Biochemist: The target is a PIN domain protein from Treponema primitia: MEKVFIDSDIILDVLLYRDPFALPAAELFELGSNSNVQLFTTPVVLANVFYMLRKSFGNDKAKTKLYELRSIIHIVPINEKTVDSGLSSKFSDFEDSLQYFAAKENKITILVTRNTKDYPIKDMAVQTAEEYIKSRTDGTDG

The starting minibinder is: MEKKSDKRRERKRRFFERMMRYLERLLKIVKKRAKKKGSEKSEKLARFLILLMEDYKEAFKKMMKQ

A model of the two together, with the target as the first chain:
């Protein structure tokens, strides 16, 4: 079972149909429905996603979309330890530090994001959705 | 000026068609997996994909009217 962290951009790429990133993001969600991959994110990411969805679809539809999304992804917590780690780090973006430490605290070693430069770290594989999909060779659904 | 707007609309149309074709193929695969394995996760993804496709059709109609 491979645990994969996804950030706000991955989720928004599919939910807001953002060309050309929406297709590989959709493929990633399909992998998460297989028994070999689990997708994770944080409450902070979901809050950001809701904010953006509300702008595009209004409150009711945004909630419905989050409800359905939540049924296919897992949430890792952000607690005092996570916040303290982020505050002590050298990350230039505090929010990115929260995602990194939440993933690390939950033994997630793969982080999928559109902008890999936002996570200049060496103890995780930081990939785009397209890169992650290509790295899983021998897909029969090619 | 109008020509630039027409090019943006055509790019959006081509992407919409590509995305919908892909989502339709994916939904077919996911539904087969849900039936074959009785997978609750595949059923949930199928519902998510249906919602996504329906909302994209509606959003696309609004974009093309503007």
């Amino acid at each position: 079972m491979e645990k994969v962290f996804i950030d706000s951009d991955i989720i928004l790429d599919v939910l807001l149909y953002r060309d050309p990133f929406a297709l590989p993001a959709a493929e990633l969600f399909e992998l998460g429905s297989n028994s070999n991959v689990q997708l994770f994110t944080t409450p902070v990411v979901l809050a950001n996603v809701f904010y953006m969805l509300r702008k595009s679809f209004g409150n009711d539809k945004a909630k419905t979309k989050l409800y359905e999304l939540r049924s296919i992804i897992h949430i890792v917590p952000i607690n005092e330890k996570t916040v303290d780690s982020g505050l002590s780090s050298k990350f230039s973006d505090f929010e990115d530090s929260l995602q990194y430490f939440a993933a690390k605290e939950n033994k997630i070693t793969i982080l999928v994001t559109r902008n890999t430069k936002d996570y200049p770290i060496k103890d995780m594989a930081v990939q785009t959705a397209e890169e992650y999909i290509k790295s899983r060779t021998d897909g029969t659904d090619g | 000026m109008e020509k630039k707007s027409d090019k943006r609309r055509e790019r959006k149309r081509r992407f919409f068609e590509r995305m919908m074709r892909y989502l339709e193929r994916l939904l077919k695969i996911v539904k087969k997996r849900a039936k074959k394995k009785g997978s609750e996760k595949s059923e949930k993804l199928a519902r998510f994909l249906i919602l996504l496709m329906e909302d994209y059709k509606e959003a696309f109609k609004k974009m093309m009217k503007q």

How does it sit?

Structural biologist: Its first helix runs along the target from Y17 to S33. Its second sets binder F48 among target L15, L69 and I72, with salt bridges to target K61, K65 and E68 nearby. All structures here are modeled, so every binding effect is a prediction, not a measurement.

Biochemist: The starting design is our initial reference, and the first trial is L45M/L51F. Binder L45 touches target E30 and S33; L51 lies against target T64, K65 and E68. Which way would binding move?

Structural biologist: Sharply upward, by prediction, making this the reference. M45 additionally reaches target F29 and I72, while F51 keeps the same neighbors. Fuller hydrophobic packing probably helps, though neither swap is isolated.

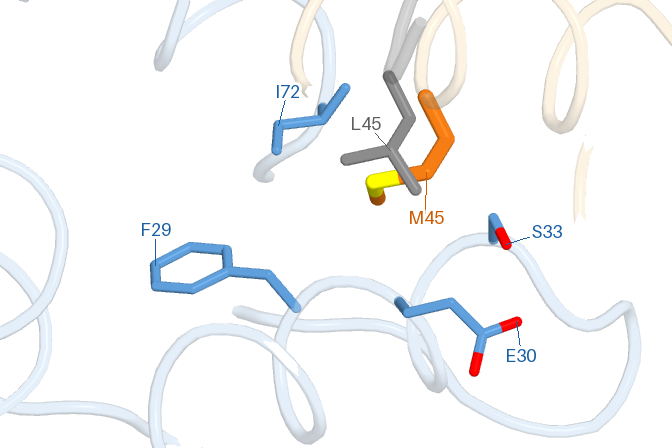
L45M beside target F29, E30, S33 and I72, with the old side chain gray, the new orange and target residues blue. Each close-up shows one of several predicted models, with close polar atoms joined by dashes; some don't hold up in repeat predictions, and the text doesn't count them.

Biochemist: Next is R47A/F51L/Y56W. Binder R47 pairs with target E68, F51 covers target T64, K65 and E68, and Y56 touches target Y17. Tighter or looser?

Structural biologist: Much looser, as modeled, with no reliable placement of the binder. Alanine cannot form the salt bridge, and tryptophan may crowd target Y17, but the cause is uncertain.

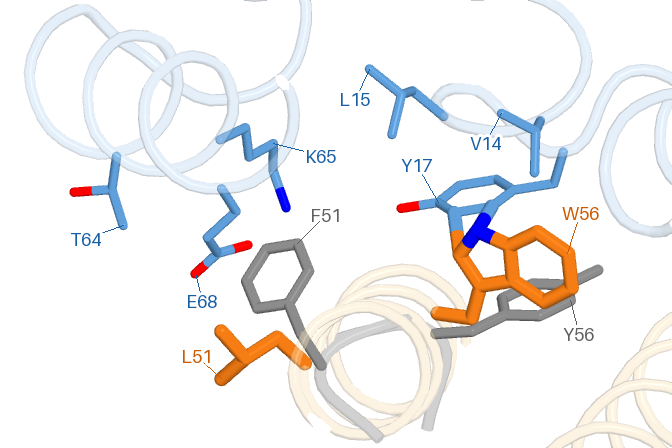
Y56W and F51L near target Y17, T64, K65 and E68.

Biochemist: Binder F15 spans target R18, D19, P20, A22 and L23; L52 and Y56 meet target Y17. How does F15Y/L52M/Y56L fare?

Structural biologist: Far worse, by prediction. M52 and L56 still touch target Y17, but Y15 hydrogen-bonds to its backbone and leaves target P20, A22 and L23. That lost nonpolar contact may contribute.

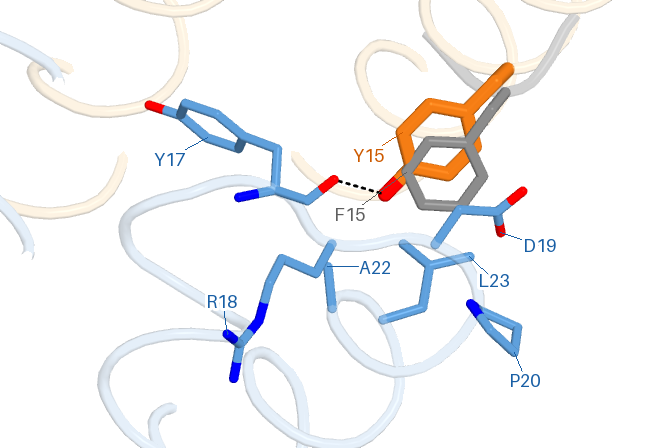
F15Y beside target Y17, D19, P20, A22 and L23.

Biochemist: Your verdict on F15R/L26N/I29R? Binder F15 covers that same patch, L26 touches target A26 and E30, and I29 grazes target E30.

Structural biologist: Looser, computationally. R15 retains only target D19, N26 loses target A26, and R29 forms no salt bridge. Polar side chains probably fit poorly where F15 and L26 sat.

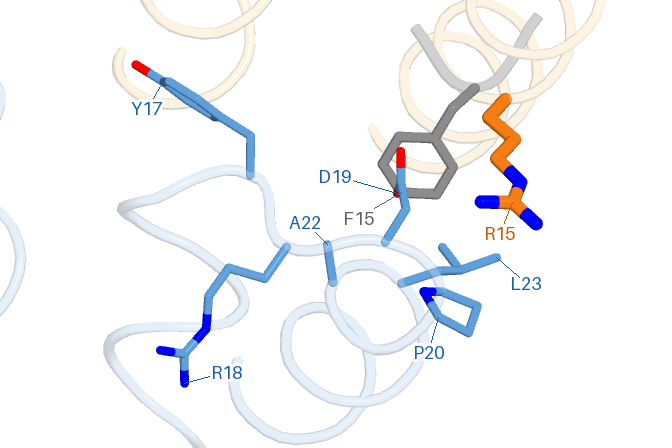
F15R near target D19, P20, A22 and L23.

Biochemist: Binder R11 brushes target D19, V30 touches target E30, and R33 bonds with target E30 and S33. Would R11N/V30L/R33V bind less well?

Structural biologist: Yes, far less well in the model. N11 and L30 make no lasting contact, V33 merely touches target E30, and binder F15 loses target R18 through P20. The binder seems to shift, for no clear single reason.

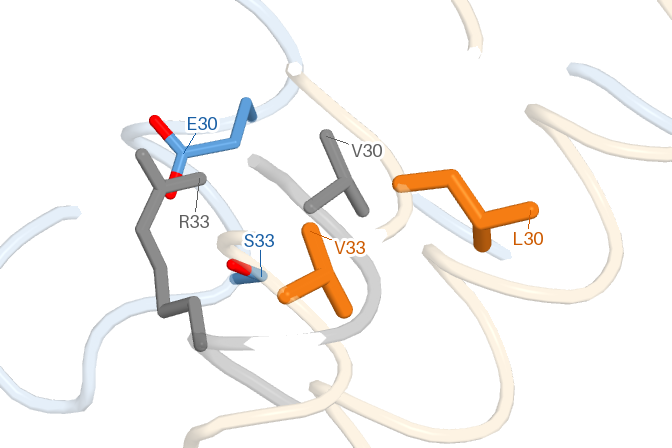
R33V and V30L near target E30 and S33, with the old binder overlaid on the new pose.

Biochemist: Binder V30 rests against target E30, and K32 has no stable partner. Claim: V30T/K32R binds better. Agree?

Structural biologist: Disagree; the prediction is about equal, so the reference stands. T30 hydrogen-bonds to target E30, while R32 stays unengaged. The new bond may only repay the cost of displacing water.

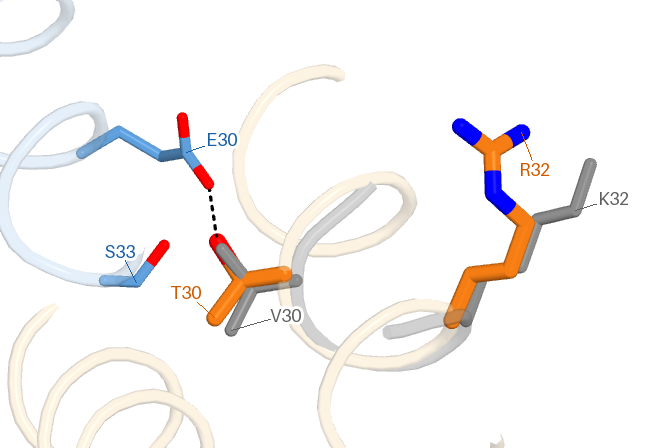
V30T and K32R near target E30 and S33.

Biochemist: Suppose the reference acquires F15L/V30E, changing the binder's ring by target P20 and its valine by target E30. Where does binding go?

Structural biologist: Steeply downward, the model says. L15 keeps only target D19. The new glutamate hydrogen-bonds to target S33 but sits near target E30. Both lost packing and charge repulsion plausibly hurt.

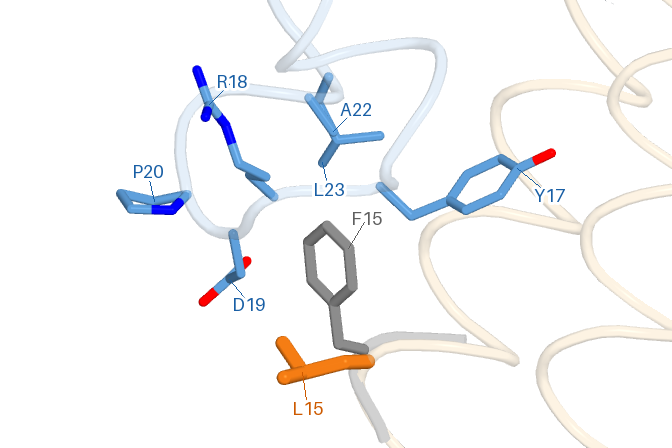
F15L near target D19, P20, A22 and L23.

Biochemist: Binder F48 nestles among target L15, E68, L69 and I72; L52 touches target Y17, with a backbone hydrogen bond too. Tighter or looser after F48L/L52D?

Structural biologist: Predicted much looser, and no dependable pose emerges. Leucine may underfill the pocket, and aspartate would put charge against a largely nonpolar surface.

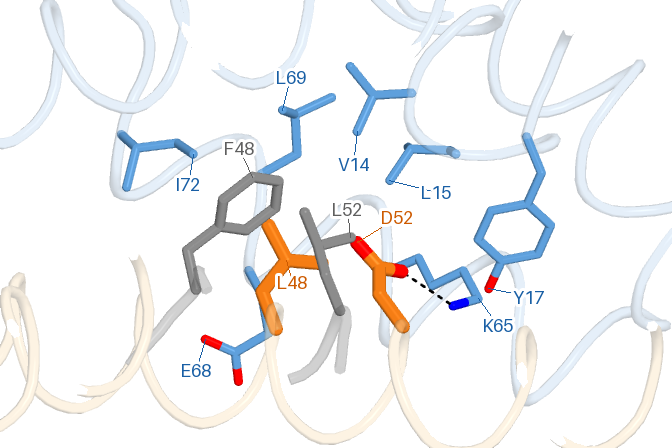
F48L and L52D near target V14, L15, Y17, L69 and I72.

Biochemist: Binder I29 skims target E30, V30 touches it, and A59 has no consistent contact. How does I29R/V30T/A59V compare?

Structural biologist: It is predicted to fare better and becomes the reference. R29 forms salt bridges with target E27 and E30, T30 hydrogen-bonds to target E30, and V59 reaches target F57. Since V30T changed little earlier, I suspect the added charge pairing or packing. R29 formed no such bridges alongside F15R/L26N, so its surroundings seem to matter.

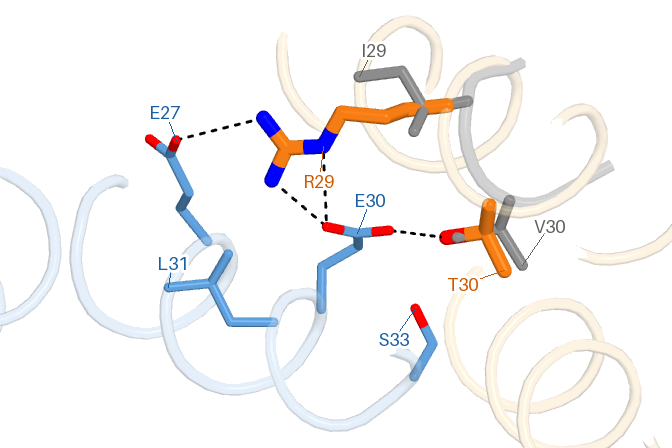
V30T and I29R beside target E27, E30 and S33.

Biochemist: A verdict on E2R/K32R/F48W? Binder E2 and K32 lack regular partners; F48 occupies the pocket at target L15, L69 and I72.

Structural biologist: About the same, as computed. Neither arginine engages. W48 keeps the pocket contacts, while binder F51 loses target T64. The larger ring apparently fits without benefit.

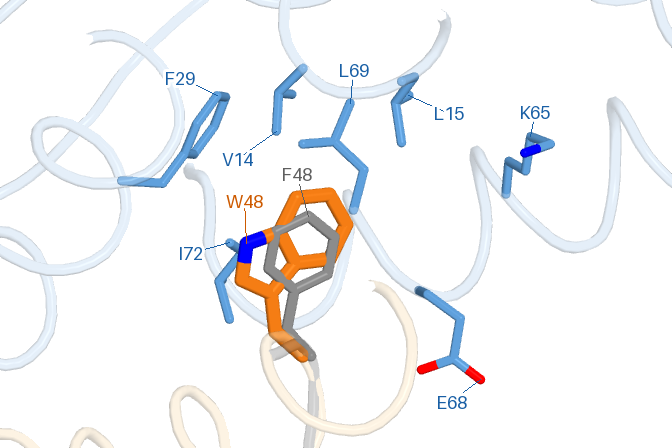
F48W among target L15, E68, L69 and I72.

Biochemist: Binder L49 grazes target E30, and F51 lies along target T64, K65 and E68. Would L49K/F51Y weaken binding?

Structural biologist: Yes, greatly, by prediction. Y51 keeps those neighbors. K49 pairs with target E30, but binder R29 and M45 lose their hold on it. Lysine may disrupt an already well-served site, though the tyrosine hydroxyl could also cost something.

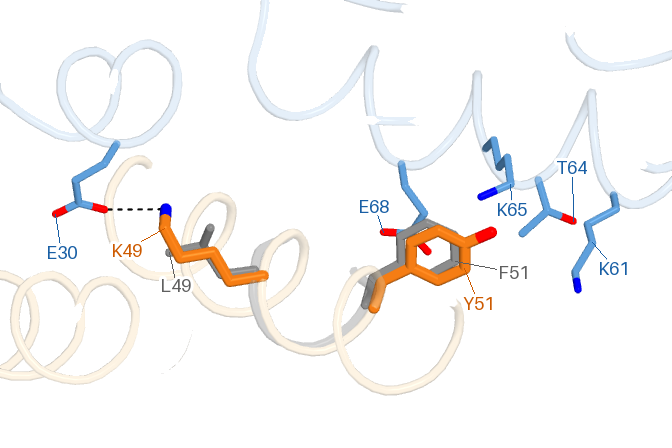
F51Y and L49K near target E30, T64, K65 and E68.

Biochemist: Binder K35 has no settled contact, and K44 brushes target S71 and I72. Would you agree that K35A/K44R binds better?

Structural biologist: No, it models about equally. A35 stays unengaged, and R44 hydrogen-bonds to the backbone of target S71. That peripheral bond probably competes with water.

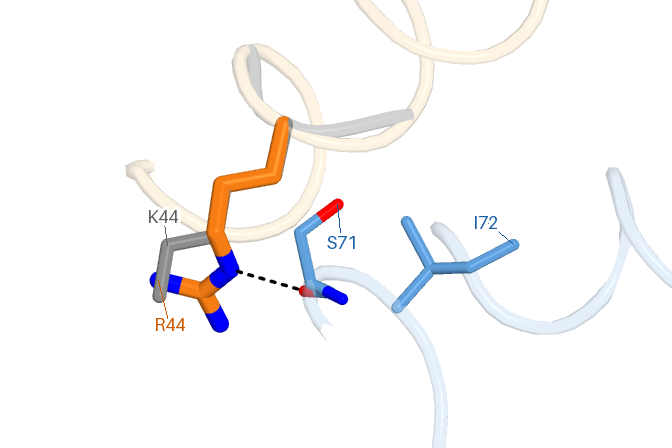
K44R beside target S71 and I72.

Biochemist: Binder K28 holds nothing steadily; R33 has a salt bridge to target E30 and a hydrogen bond to target S33. Which direction would K28R/R33I take binding?

Structural biologist: Probably nowhere; the prediction stays flat. R28 finds no partner, and I33 only skims target E30, S33 and N34. R33 looks dispensable here, perhaps because binder R29 and T30 now engage target E30.

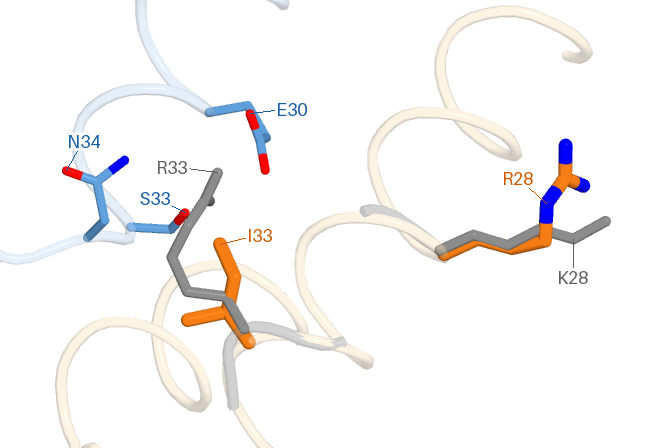
R33I and K28R near target E30, S33 and N34.

Biochemist: Binder Y22 touches target L23 and hydrogen-bonds to target E27, while F48 fills its pocket. Tighter or looser with Y22L/F48W?

Structural biologist: Neither, really, in the model. L22 retains target L23, but both it and binder R29 lose target E27. W48 adds target V14 and F29, while binder F51 loses target T64. Gains and losses may cancel.

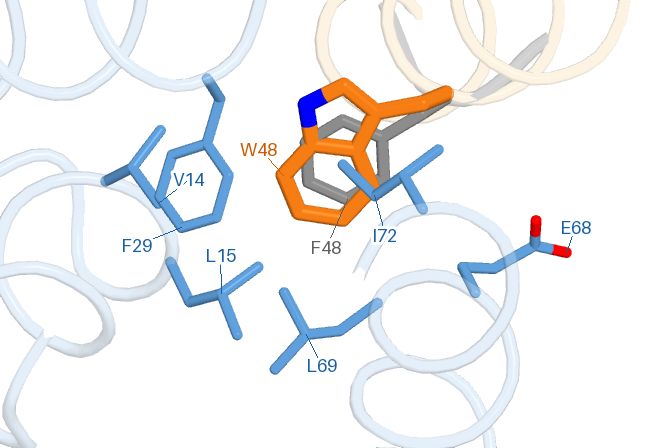
F48W among target V14, L15, F29, L69 and I72.

Biochemist: How does K41Q/F48W fare? Binder K41 hydrogen-bonds to the target backbone at G32, N34 and V37, and F48 sits by target L15 and I72.

Structural biologist: About equally, by prediction. Q41 gives up those bonds but still touches target S33, and W48 keeps the pocket. The lysine's bonds may contribute little.

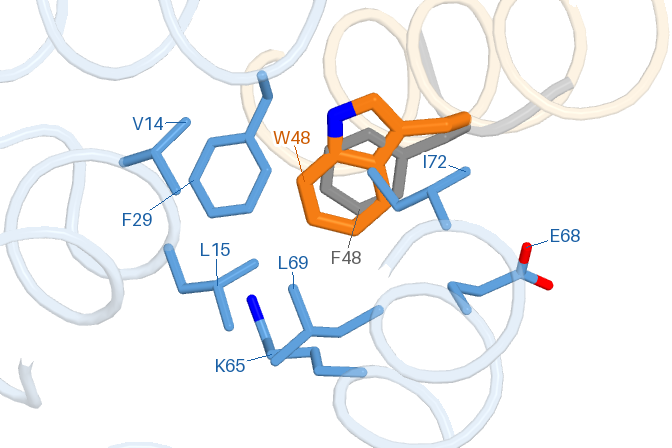
F48W beside target L15, E68, L69 and I72.

Biochemist: And your verdict on S42A/F48W? Binder S42 hydrogen-bonds to the backbone of target S33; F48 is in its usual pocket.

Structural biologist: The same, as modeled. A42 only brushes target S33, and W48 again holds the pocket while binder F51 loses target T64. The serine's bond appears optional.

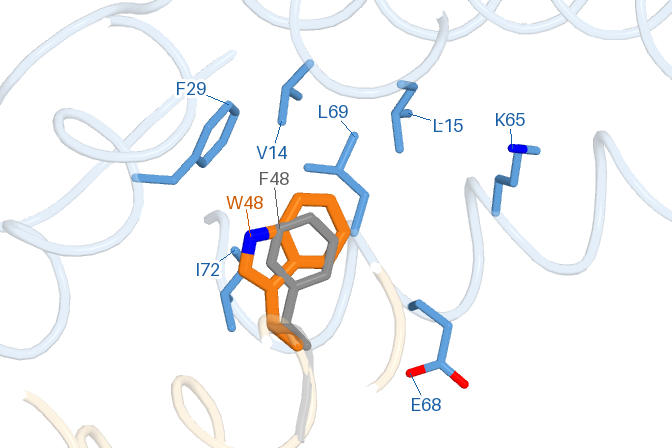
F48W near target L15, E68, L69 and I72.

Biochemist: Which design is best overall?

Structural biologist: The one carrying L45M/L51F and I29R/V30T/A59V, predicted to bind far better than the start, with a confidently modeled interface: MEKKSDKRRERKRRFFERMMRYLERLLKRTKKRAKKKGSEKSEKMARFLIFLMEDYKEVFKKMMKQ

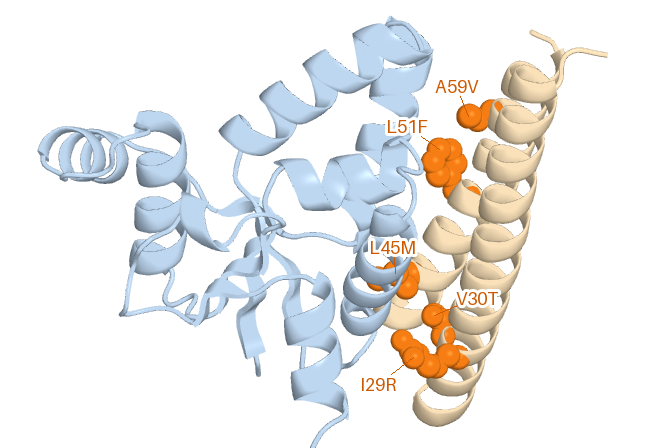
The final complex, with the target pale blue, the binder pale orange and side chains changed from the start as orange spheres.

Biochemist: What does this target want from a binder?

Structural biologist: The predictions favor broad hydrophobic coverage, although grouped swaps make individual assignments tentative. On the binder, that means phenylalanine at 15 over target P20, A22 and L23, methionine at 45 reaching target F29 and I72, phenylalanine or tryptophan at 48, and phenylalanine at 51. Keep binder L26, L52 and Y56, with V59 against target F57.

Around this core, they favor binder R29 and T30 facing target E27 and E30, and retain binder R47, D55 and E58 opposite target E68, K65 and K61. Peripheral hydrogen bonds appear to add little. Avoid replacing F15, putting an acid at binder 30 or 52, or crowding target E30 with lysine at binder 49.